The target is the chloroplastic translation initiation factor IF-1.

Target sequence: MKEQKLIHEGLITESLPNGMFWVRLDNEDLVLGYVSGRIRRSFIRILPGDRVKIEVSRYDSTRGRIIYRLRNKDSND

Starting nanobody, numbered sequentially along the chain: QVQLQESGGGLVQAGGSLRLSCAASGSSLGKFVVGWYRQAPGKQRELVAVILRRGTSYADSVKGRFTISRDNAKNTVYLQMDSLRPEDTAVYYCNAIDPTPGLQRYWGQGTQVTVSS

Predicted complex (target, then binder):
């Protein structure tokens, strides 16, 4: 029920091979992100500069599952 | 500016061990995100192991066999590689990311690891 307290917002700073990403959380930590199955099935492309919601693992807090792509914060989309 | 120098690569038989070192100069690695990548011929570079503020992370293919560690007094990061397999053959690169805004990235020159069967 209350497991959502591990969800963070962050910025994709770099794409890595094998579908991994460096994600800078809003608390300024870096974590490794990978896309959720839902994002893959939706054909959503994650790119550097995108903001995301990321679910950080309780068992391996160095990794997180990217669950949403938020709207890019560029002033003129 | 940070300069990274890898060492410890070489030829080893399958089942053997090697210890790679990544020595830094120019700045302390203590706050950096430091890791090892590898690239085999014809393949994409892949992350092998990394030390983050939150802990260490390993590629699934090496977990249980490789151990990353940091010695801040020597300003050096190590990759202990045990139970080596021919598929571990690659050039291994040290990488450091300054976690401050800007996220400057630094790479070493690489060290060859060759595992014979």
């Amino acid at each position: 029920m209350k497991e959502q307290k591990l969800i963070h917002e962050g910025l994709i700073t770099e794409s890595l091979p094998n579908g991994m990403f460096w994600v800078r959380l809003d608390n300024e930590d870096l974590v490794l992100g990978y896309v959720s199955g839902r994002i893959r099935r939706s054909f959503i492309r994650i790119l550097p500069g995108d903001r995301v919601k990321i679910e950080v693992s309780r068992y391996d807090s160095t990794r997180g599952r990217i669950i949403y792509r938020l709207r890019n914060k560029d002033s003129n989309d | 500016q940070v300069q990274l120098q890898e060492s410890g690569g070489g030829l080893v038989q399958a089942g053997g061990s090697l210890r790679l070192s990544c020595a830094a100069s120019g700045s302390s690695l203590g706050k950096f995100v430091v890791g090892w990548y590898r690239q085999a011929p014809g393949k994409q570079r892949e992350l092998v192991a990394v030390i983050l503020r939150r802990g260490t992370s390993y590629a699934d293919s090496v977990k249980g066999r490789f151990t990353i560690s940091r010695d801040n007094a020597k300003n050096t990061v190590y990759l202990q590689m045990d139970s080596l397999r021919p598929e571990d053959t690659a050039v291994y690169y040290c990488n450091a990311i300054d976690p401050t805004p800007g996220l400057q990235r630094y790479w070493g020159q690489g060290t060859q690891v060759t595992v014979s069967s």

All structures and changes in binding described here are computational predictions, not experimental observations.

The first round made the change Arg53Lys in the binder's CDR2, where the arginine formed a salt bridge with Asp29 on a strand of the target. The variant scored level with the starting design, which remained the running best. Lysine kept the salt bridge, and the binder's neighbouring Arg54 added packing against Asp29. Either long, positive side chain seemed able to serve this carboxylate.

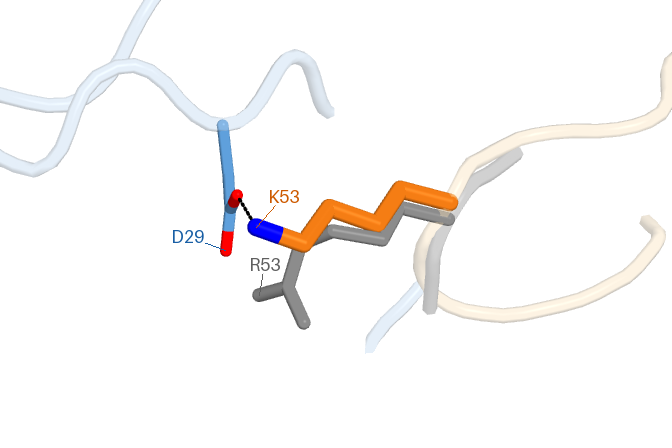
Arg53Lys beside the target's Asp29, with the old side chain in gray, the new one in orange and target residues in blue. Here and below, any dashes link polar atoms that lie close in one sampled model; the text goes by what most predictions agree on, which may be fewer bonds.

Round two combined Arg53Leu, Arg54Lys and Ala59Pro in CDR2. Both arginines had paired with the target's Asp29, and Arg54 also lay against its Val31, Ser61 and Thr62, while Ala59 only grazed its Arg63. This design scored far below the running best and could not be placed reliably on the target. Lost charge, a shorter side chain at 54 or a backbone constrained by proline could each have contributed.

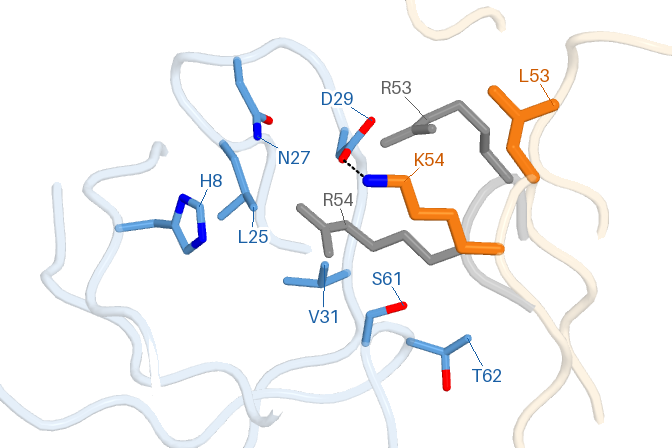
Arg53Leu and Arg54Lys, with target residues including Asp29, Val31, Ser61 and Thr62.

Next came Ser57Gly, at a CDR2 serine that hydrogen-bonded to the target's Arg63. It scored far below the running best, with no dependable binding arrangement predicted. Glycine removes the hydroxyl and frees the backbone, so the change may have cost both a polar contact and some of CDR2's shape.

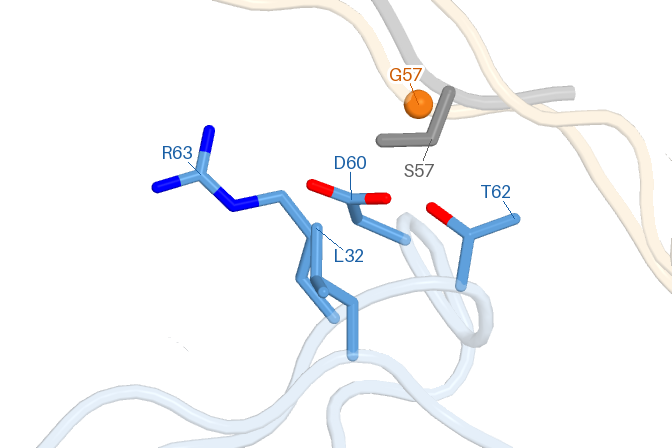
Ser57Gly with the target's Leu32, Asp60, Thr62 and Arg63.

Round four changed CDR3 with Ile97Met and Pro99Thr. Ile97 had rested against the target's Trp22 and Leu30, and Pro99 made a backbone hydrogen bond to its Arg24. The pair scored above the starting design and became the running best. Met97 packed against Trp22 but not Leu30, Thr99 kept the backbone bond, and the binder's Val33 lost contact with Trp22. These contacts do not explain the gain, and neither change was tested alone.

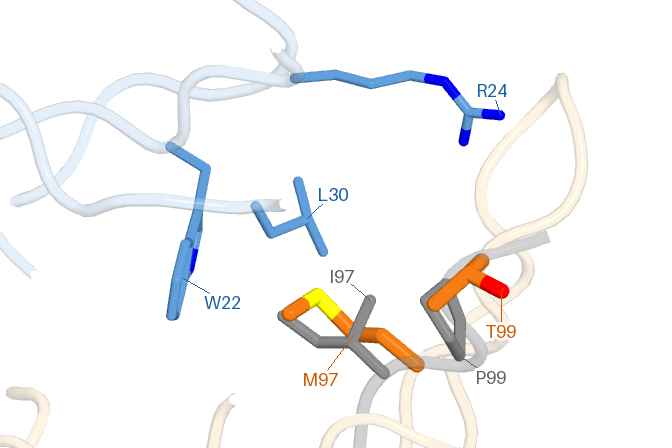
Ile97Met and Pro99Thr near the target's Trp22, Arg24 and Leu30.

Round five added Leu52Arg and Tyr58Asn in CDR2 and Pro101Glu in CDR3. Leu52 had packed against the target's Trp22 and Thr62, Tyr58's backbone bonded to its Arg63, and Pro101 just brushed its Arg24. The result scored far below the running best, and its position on the target was uncertain. A charge in place of a packed leucine was a plausible cause, though the other changes could have shared the blame.

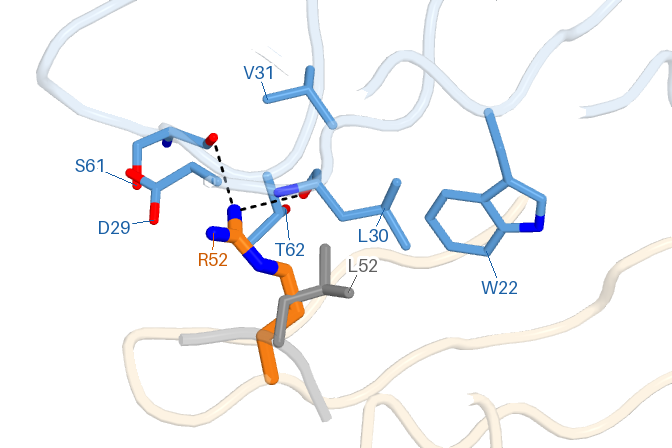
Leu52Arg among target residues including Trp22, Leu30 and Thr62.

In round six, Arg53Gly removed one of the binder's side chains paired with the target's Asp29. The variant scored far below the running best and yielded no trustworthy complex. The salt bridge was no longer possible, but glycine may also have loosened the turn that presents Arg54, so the loss could not be assigned to charge alone.

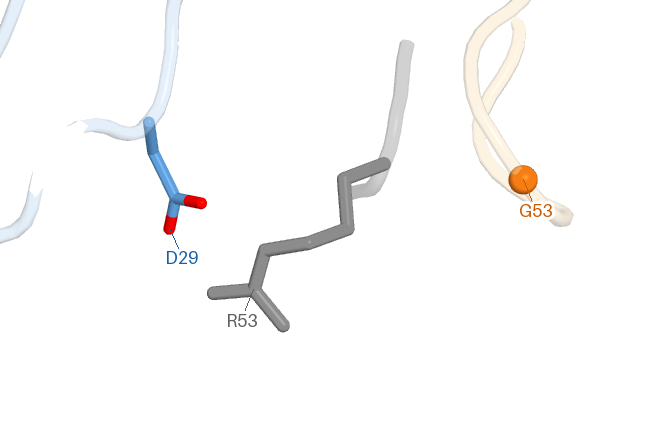
Arg53Gly in a superimposed view with the target's Asp29.

Round seven brought together Leu52Ile, Ser57Tyr and Leu103Ser. Leu52 had sat against the target's Trp22 and Thr62, Ser57 bonded to its Arg63, and Leu103 in CDR3 leaned on its Thr13. Together they scored far below the running best, without a clear docking position. Different branching at 52, added bulk at 57 and lost hydrophobic surface at 103 were all possible reasons.

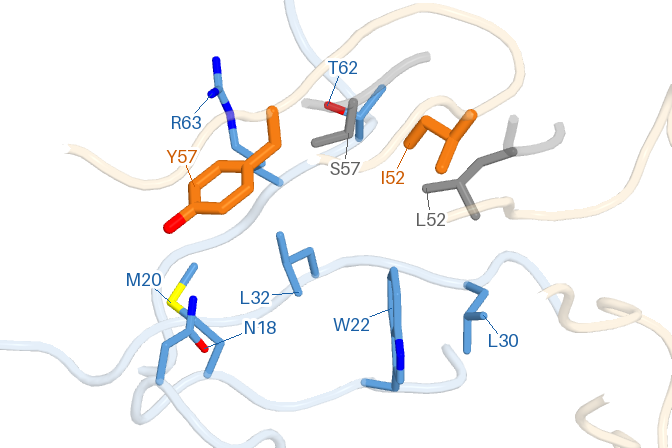
Leu52Ile and Ser57Tyr, with target residues including Trp22, Leu32, Thr62 and Arg63.

Round eight tested Arg54Asn alone. In the running best, this binder arginine formed a salt bridge with the target's Asp29, packed against Asp29, Val31, Ser61 and Thr62, and made a backbone hydrogen bond with Ser61. The change scored below the running best. Asparagine made only glancing contact with Asp29, Ser61 and Thr62, probably because a short, neutral side chain could neither fill the space between strand and loop nor pair with the carboxylate.

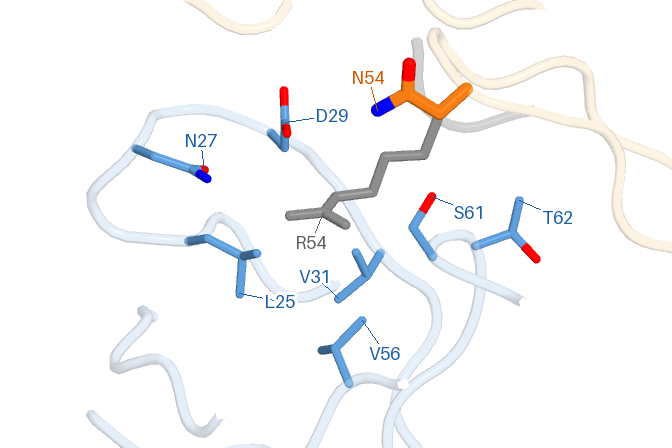
Arg54Asn with target residues including Asp29, Val31, Ser61 and Thr62.

Round nine combined Arg54Gly, Ala59Pro and Leu103Met. Arg54 had linked the target's Asp29 and Val31 with its Ser61 and Thr62, Ala59 had no consistent partner, and Leu103 touched its Thr13. The design scored far below the running best, and no reliable placement emerged. Removing the well-connected arginine was a likely contributor, given round eight, though the other two changes were not separated from it.

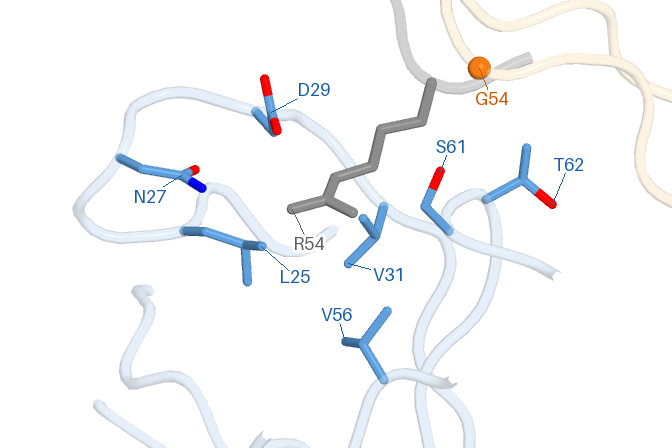
Arg54Gly with target residues including Asp29, Val31, Ser61 and Thr62.

The tenth round made the single change Leu52Glu, at the binder leucine lying against the target's Trp22 and Thr62. It scored far below the running best and left the complex poorly defined. A carboxylate is costly to take out of water, and it probably made a poor replacement for leucine's close, nonpolar fit beside the tryptophan.

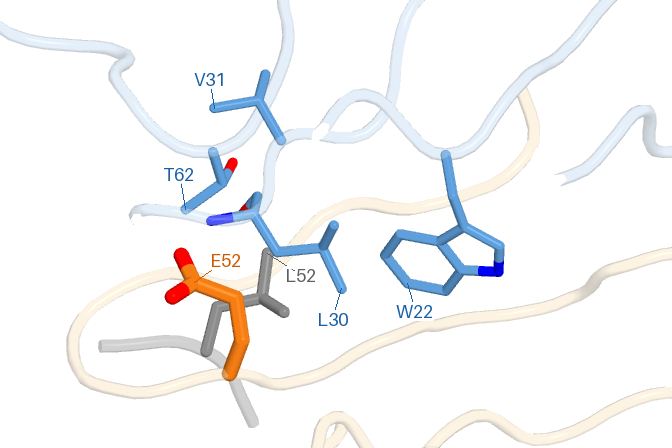
Leu52Glu with the target's Trp22, Leu30, Val31 and Thr62.

Round eleven tried Val50Ile, adding one carbon to a CDR2 side chain that packed against the target's Trp22. The variant scored far below the running best, with no convincing arrangement of the two chains. Since both residues are hydrophobic and branched, size may have mattered, but the contacts offered no direct evidence of crowding.

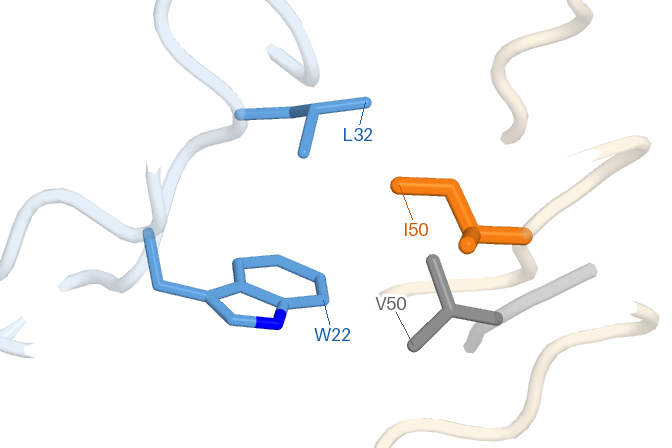
Val50Ile beside the target's Trp22 and Leu32.

Round twelve paired Leu52Asn with Arg53Ile, replacing the binder residues that met the target's Trp22 and Thr62 and its Asp29, respectively. This pair scored below the running best. The binder was predicted to dock differently: both new residues packed against the target's Leu47, and Asn52 hydrogen-bonded to the target's Asp50 and Pro48 backbone. The original site had perhaps lost too much support, and the new contacts did not make up for it.

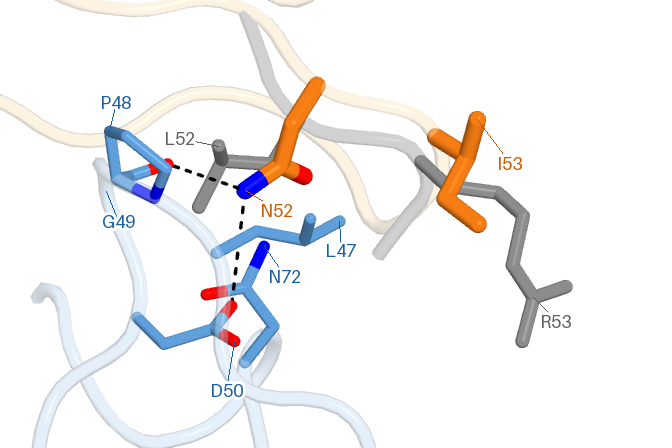
Leu52Asn and Arg53Ile in a superimposed view, with target residues including Leu47, Pro48 and Asp50.

In round thirteen the changes were Val50Tyr, Arg53Leu and Arg105Ser. Val50 had touched the target's Trp22, while Arg53 and CDR3's Arg105 formed salt bridges with its Asp29 and Glu14, respectively. The combination scored far below the running best and could not be docked with confidence. It put a large ring in a valine's place and removed two positive charges, and any of these could have hurt.

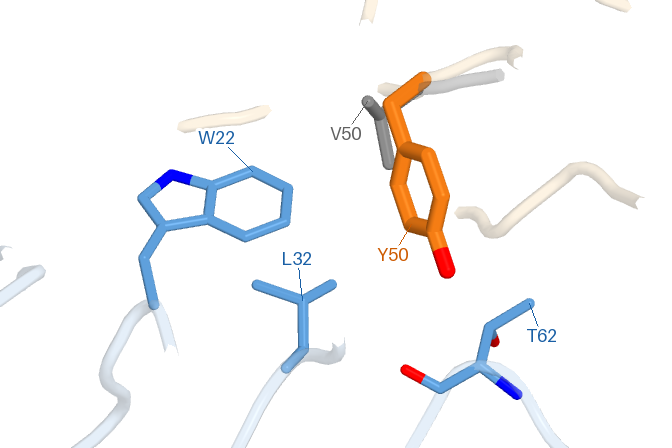
Val50Tyr in a superimposed view with the target's Trp22, Leu32 and Thr62.

Round fourteen introduced Tyr58Gly and Arg105Gly. Tyr58 had bonded through its backbone to the target's Arg63, and Arg105 paired with its Glu14. The design scored far below the running best, its binding position unresolved. Glycine can still make backbone bonds, so added flexibility or the absence of any side chain facing Glu14 may have been responsible.

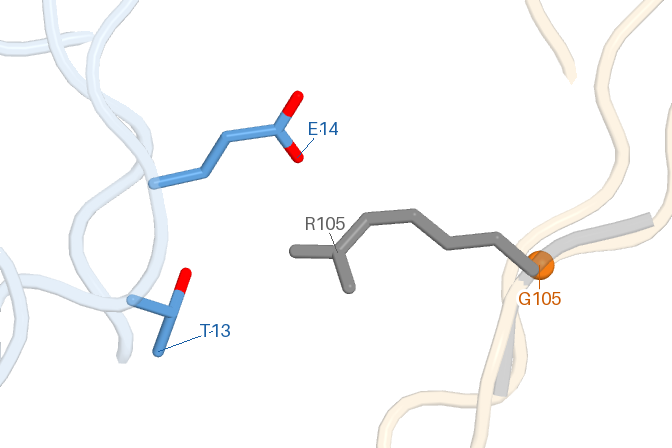
Arg105Gly in a superimposed view with the target's Thr13 and Glu14.

Round fifteen made Leu29Ile and Phe32Tyr in the binder's CDR1, along with Pro101Gly in CDR3. Neither CDR1 residue had a persistent target contact, and Pro101 only skimmed the target's Arg24. The trio scored above the running best and replaced it. Gly101 made a backbone hydrogen bond to Arg24, and Met97 gained packing against the target's Leu30, while both CDR1 positions still lacked steady partners. Glycine may have let the loop turn its backbone toward Arg24, although the CDR1 changes could have helped indirectly.

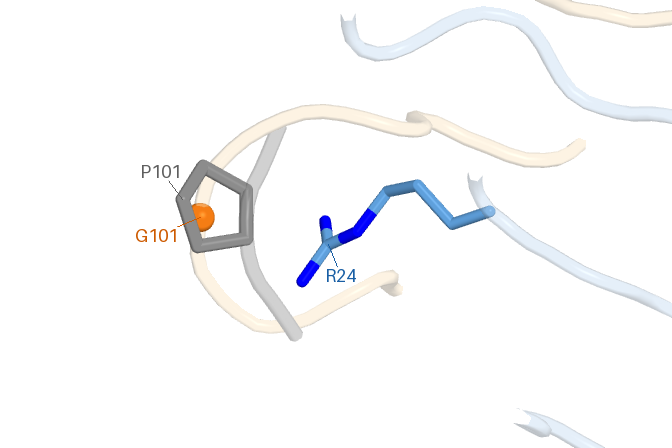
Pro101Gly beside the target's Arg24.

Round sixteen tested Arg105His, at the binder arginine that packed against the target's Glu14 and formed a salt bridge with it. Histidine scored above the running best and was carried forward. It kept the packing and made a hydrogen bond in place of the salt bridge. The binder's Leu103 gained contact with the target's Trp22, while Met97 and Thr99 lost contact with its Leu30. A compact polar ring may have satisfied Glu14 while letting CDR3 settle differently against the tryptophan.

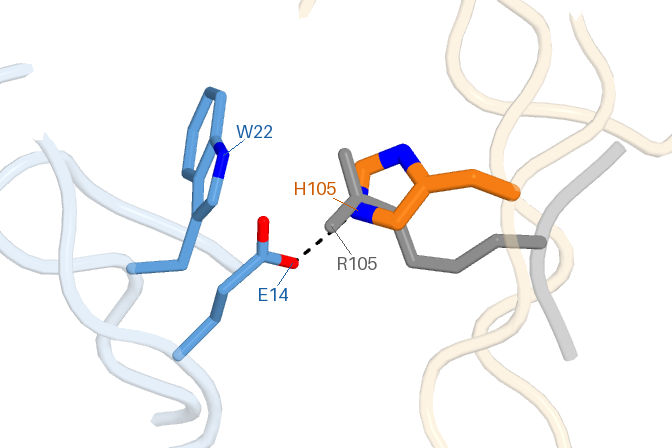
Arg105His with the target's Glu14 and Trp22.

Round seventeen combined Arg53Ile and Thr56Pro in CDR2. Arg53 had held its salt bridge to the target's Asp29, and Thr56 lightly touched its Thr62. The variant scored about even with the running best, which was retained. Ile53 only brushed Asp29, Pro56 stayed marginal, and Tyr58 lost its backbone bond to the target's Arg63. However, the binder's Arg54 gained packing against the target's Val31, and the binder's Lys63 formed a salt bridge with the target's Asp60. These gains may have offset the losses. The salt bridge at 53 was dispensable here, which suggested that glycine's earlier failure involved loop shape too.

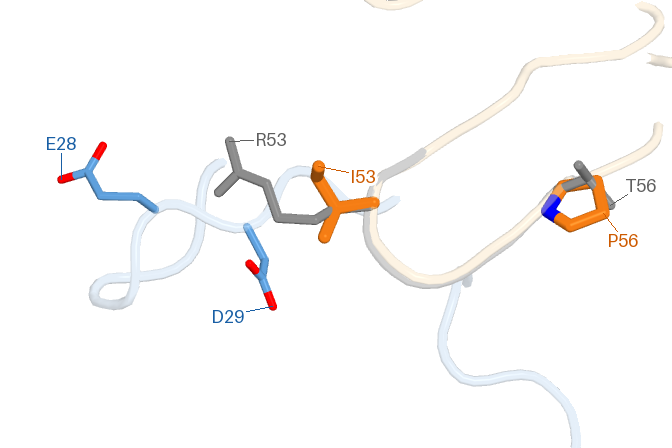
Arg53Ile and Thr56Pro with the target's Glu28 and Asp29.

Round eighteen made Gly30Thr in the binder's CDR1, with Met97Ile and Thr100Lys in CDR3. Of the old residues, only Met97 had a steady contact, against the target's Trp22. The design scored on a par with the running best and was not kept. Ile97 also packed against Trp22, and the other two still had no regular partner. Either hydrophobic residue seemed to suit position 97, a further reason not to credit round four to methionine alone.

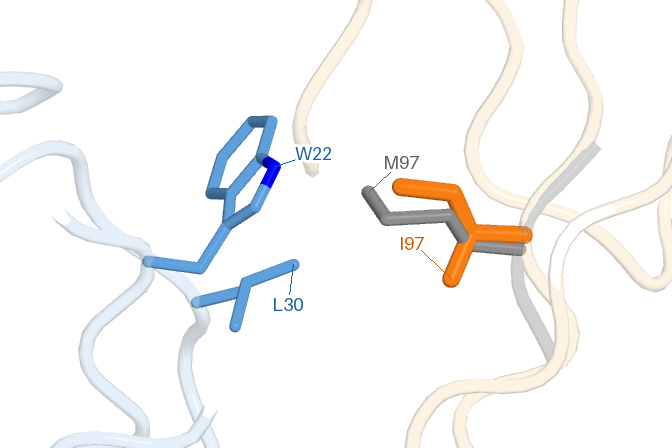
Met97Ile near the target's Trp22 and Leu30.

Round nineteen paired Val50Ile with Arg54Ile. Val50 had rested on the target's Trp22, while Arg54 packed against its Asp29 and Ser61, with a salt bridge to the first and a backbone hydrogen bond to the second. The pair scored far below the running best. Ile50 still reached Trp22, and Ile54 lay against Asp29, Ser61 and Thr62 but made neither polar bond. The binder's Gln44 also lost contact with the target's Pro17. Nonpolar packing probably could not replace arginine's chemistry, though Val50Ile had already done badly alone.

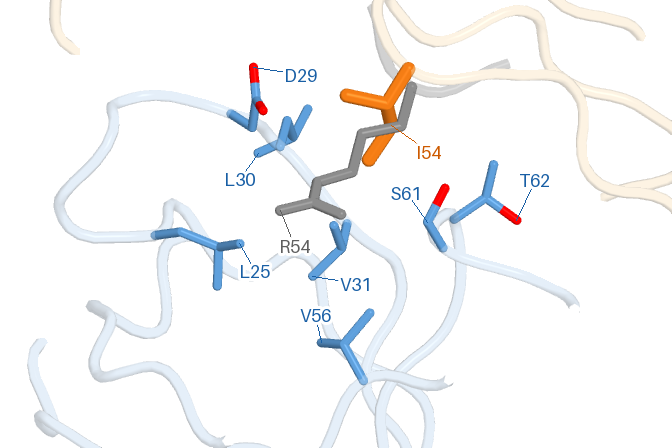
Arg54Ile with target residues including Asp29, Val31, Ser61 and Thr62.

The overall best was the design from round sixteen, carrying Leu29Ile, Phe32Tyr, Ile97Met, Pro99Thr, Pro101Gly and Arg105His. It scored far above the start, and its interface was predicted with moderate confidence.

Final sequence: QVQLQESGGGLVQAGGSLRLSCAASGSSIGKYVVGWYRQAPGKQRELVAVILRRGTSYADSVKGRFTISRDNAKNTVYLQMDSLRPEDTAVYYCNAMDTTGGLQHYWGQGTQVTVSS

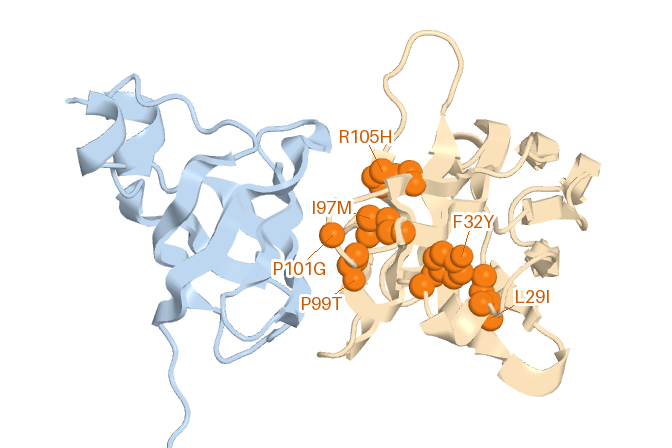
The whole final complex, with the target in pale blue, the binder in pale orange and side chains that differ from the start as orange spheres.

The predictions favored a binder built around the target's Trp22. The binder's Leu47, Val50, Leu52, Met97 and Leu103 supplied hydrophobic packing there, and its framework Tyr37 added a hydrogen bond. Valine at 50 and leucine at 52 were best left alone, since every design that altered either scored lower, whereas 97 appeared to accept methionine or isoleucine.

At the target's Asp29 and the nearby Ser61 and Thr62 loop, the predictions favored arginine at binder position 54, with its reach, charge and hydrogen bonding. Position 53 was more forgiving, accepting lysine and, in one combination, isoleucine. Further along CDR2, Ser57 finished against the target's Thr62 and Tyr58's backbone bonded to its Arg63, and no design replacing either did well.

In CDR3, the favored arrangement offered backbone hydrogen bonds from Thr99 and Gly101 to the target's Arg24, and histidine at 105 to its Glu14, where a salt bridge was not needed. The changes to avoid, according to the predictions, were glycine at 53 or 57, extra bulk at 50, charge at 52, and a short or nonpolar side chain at 54.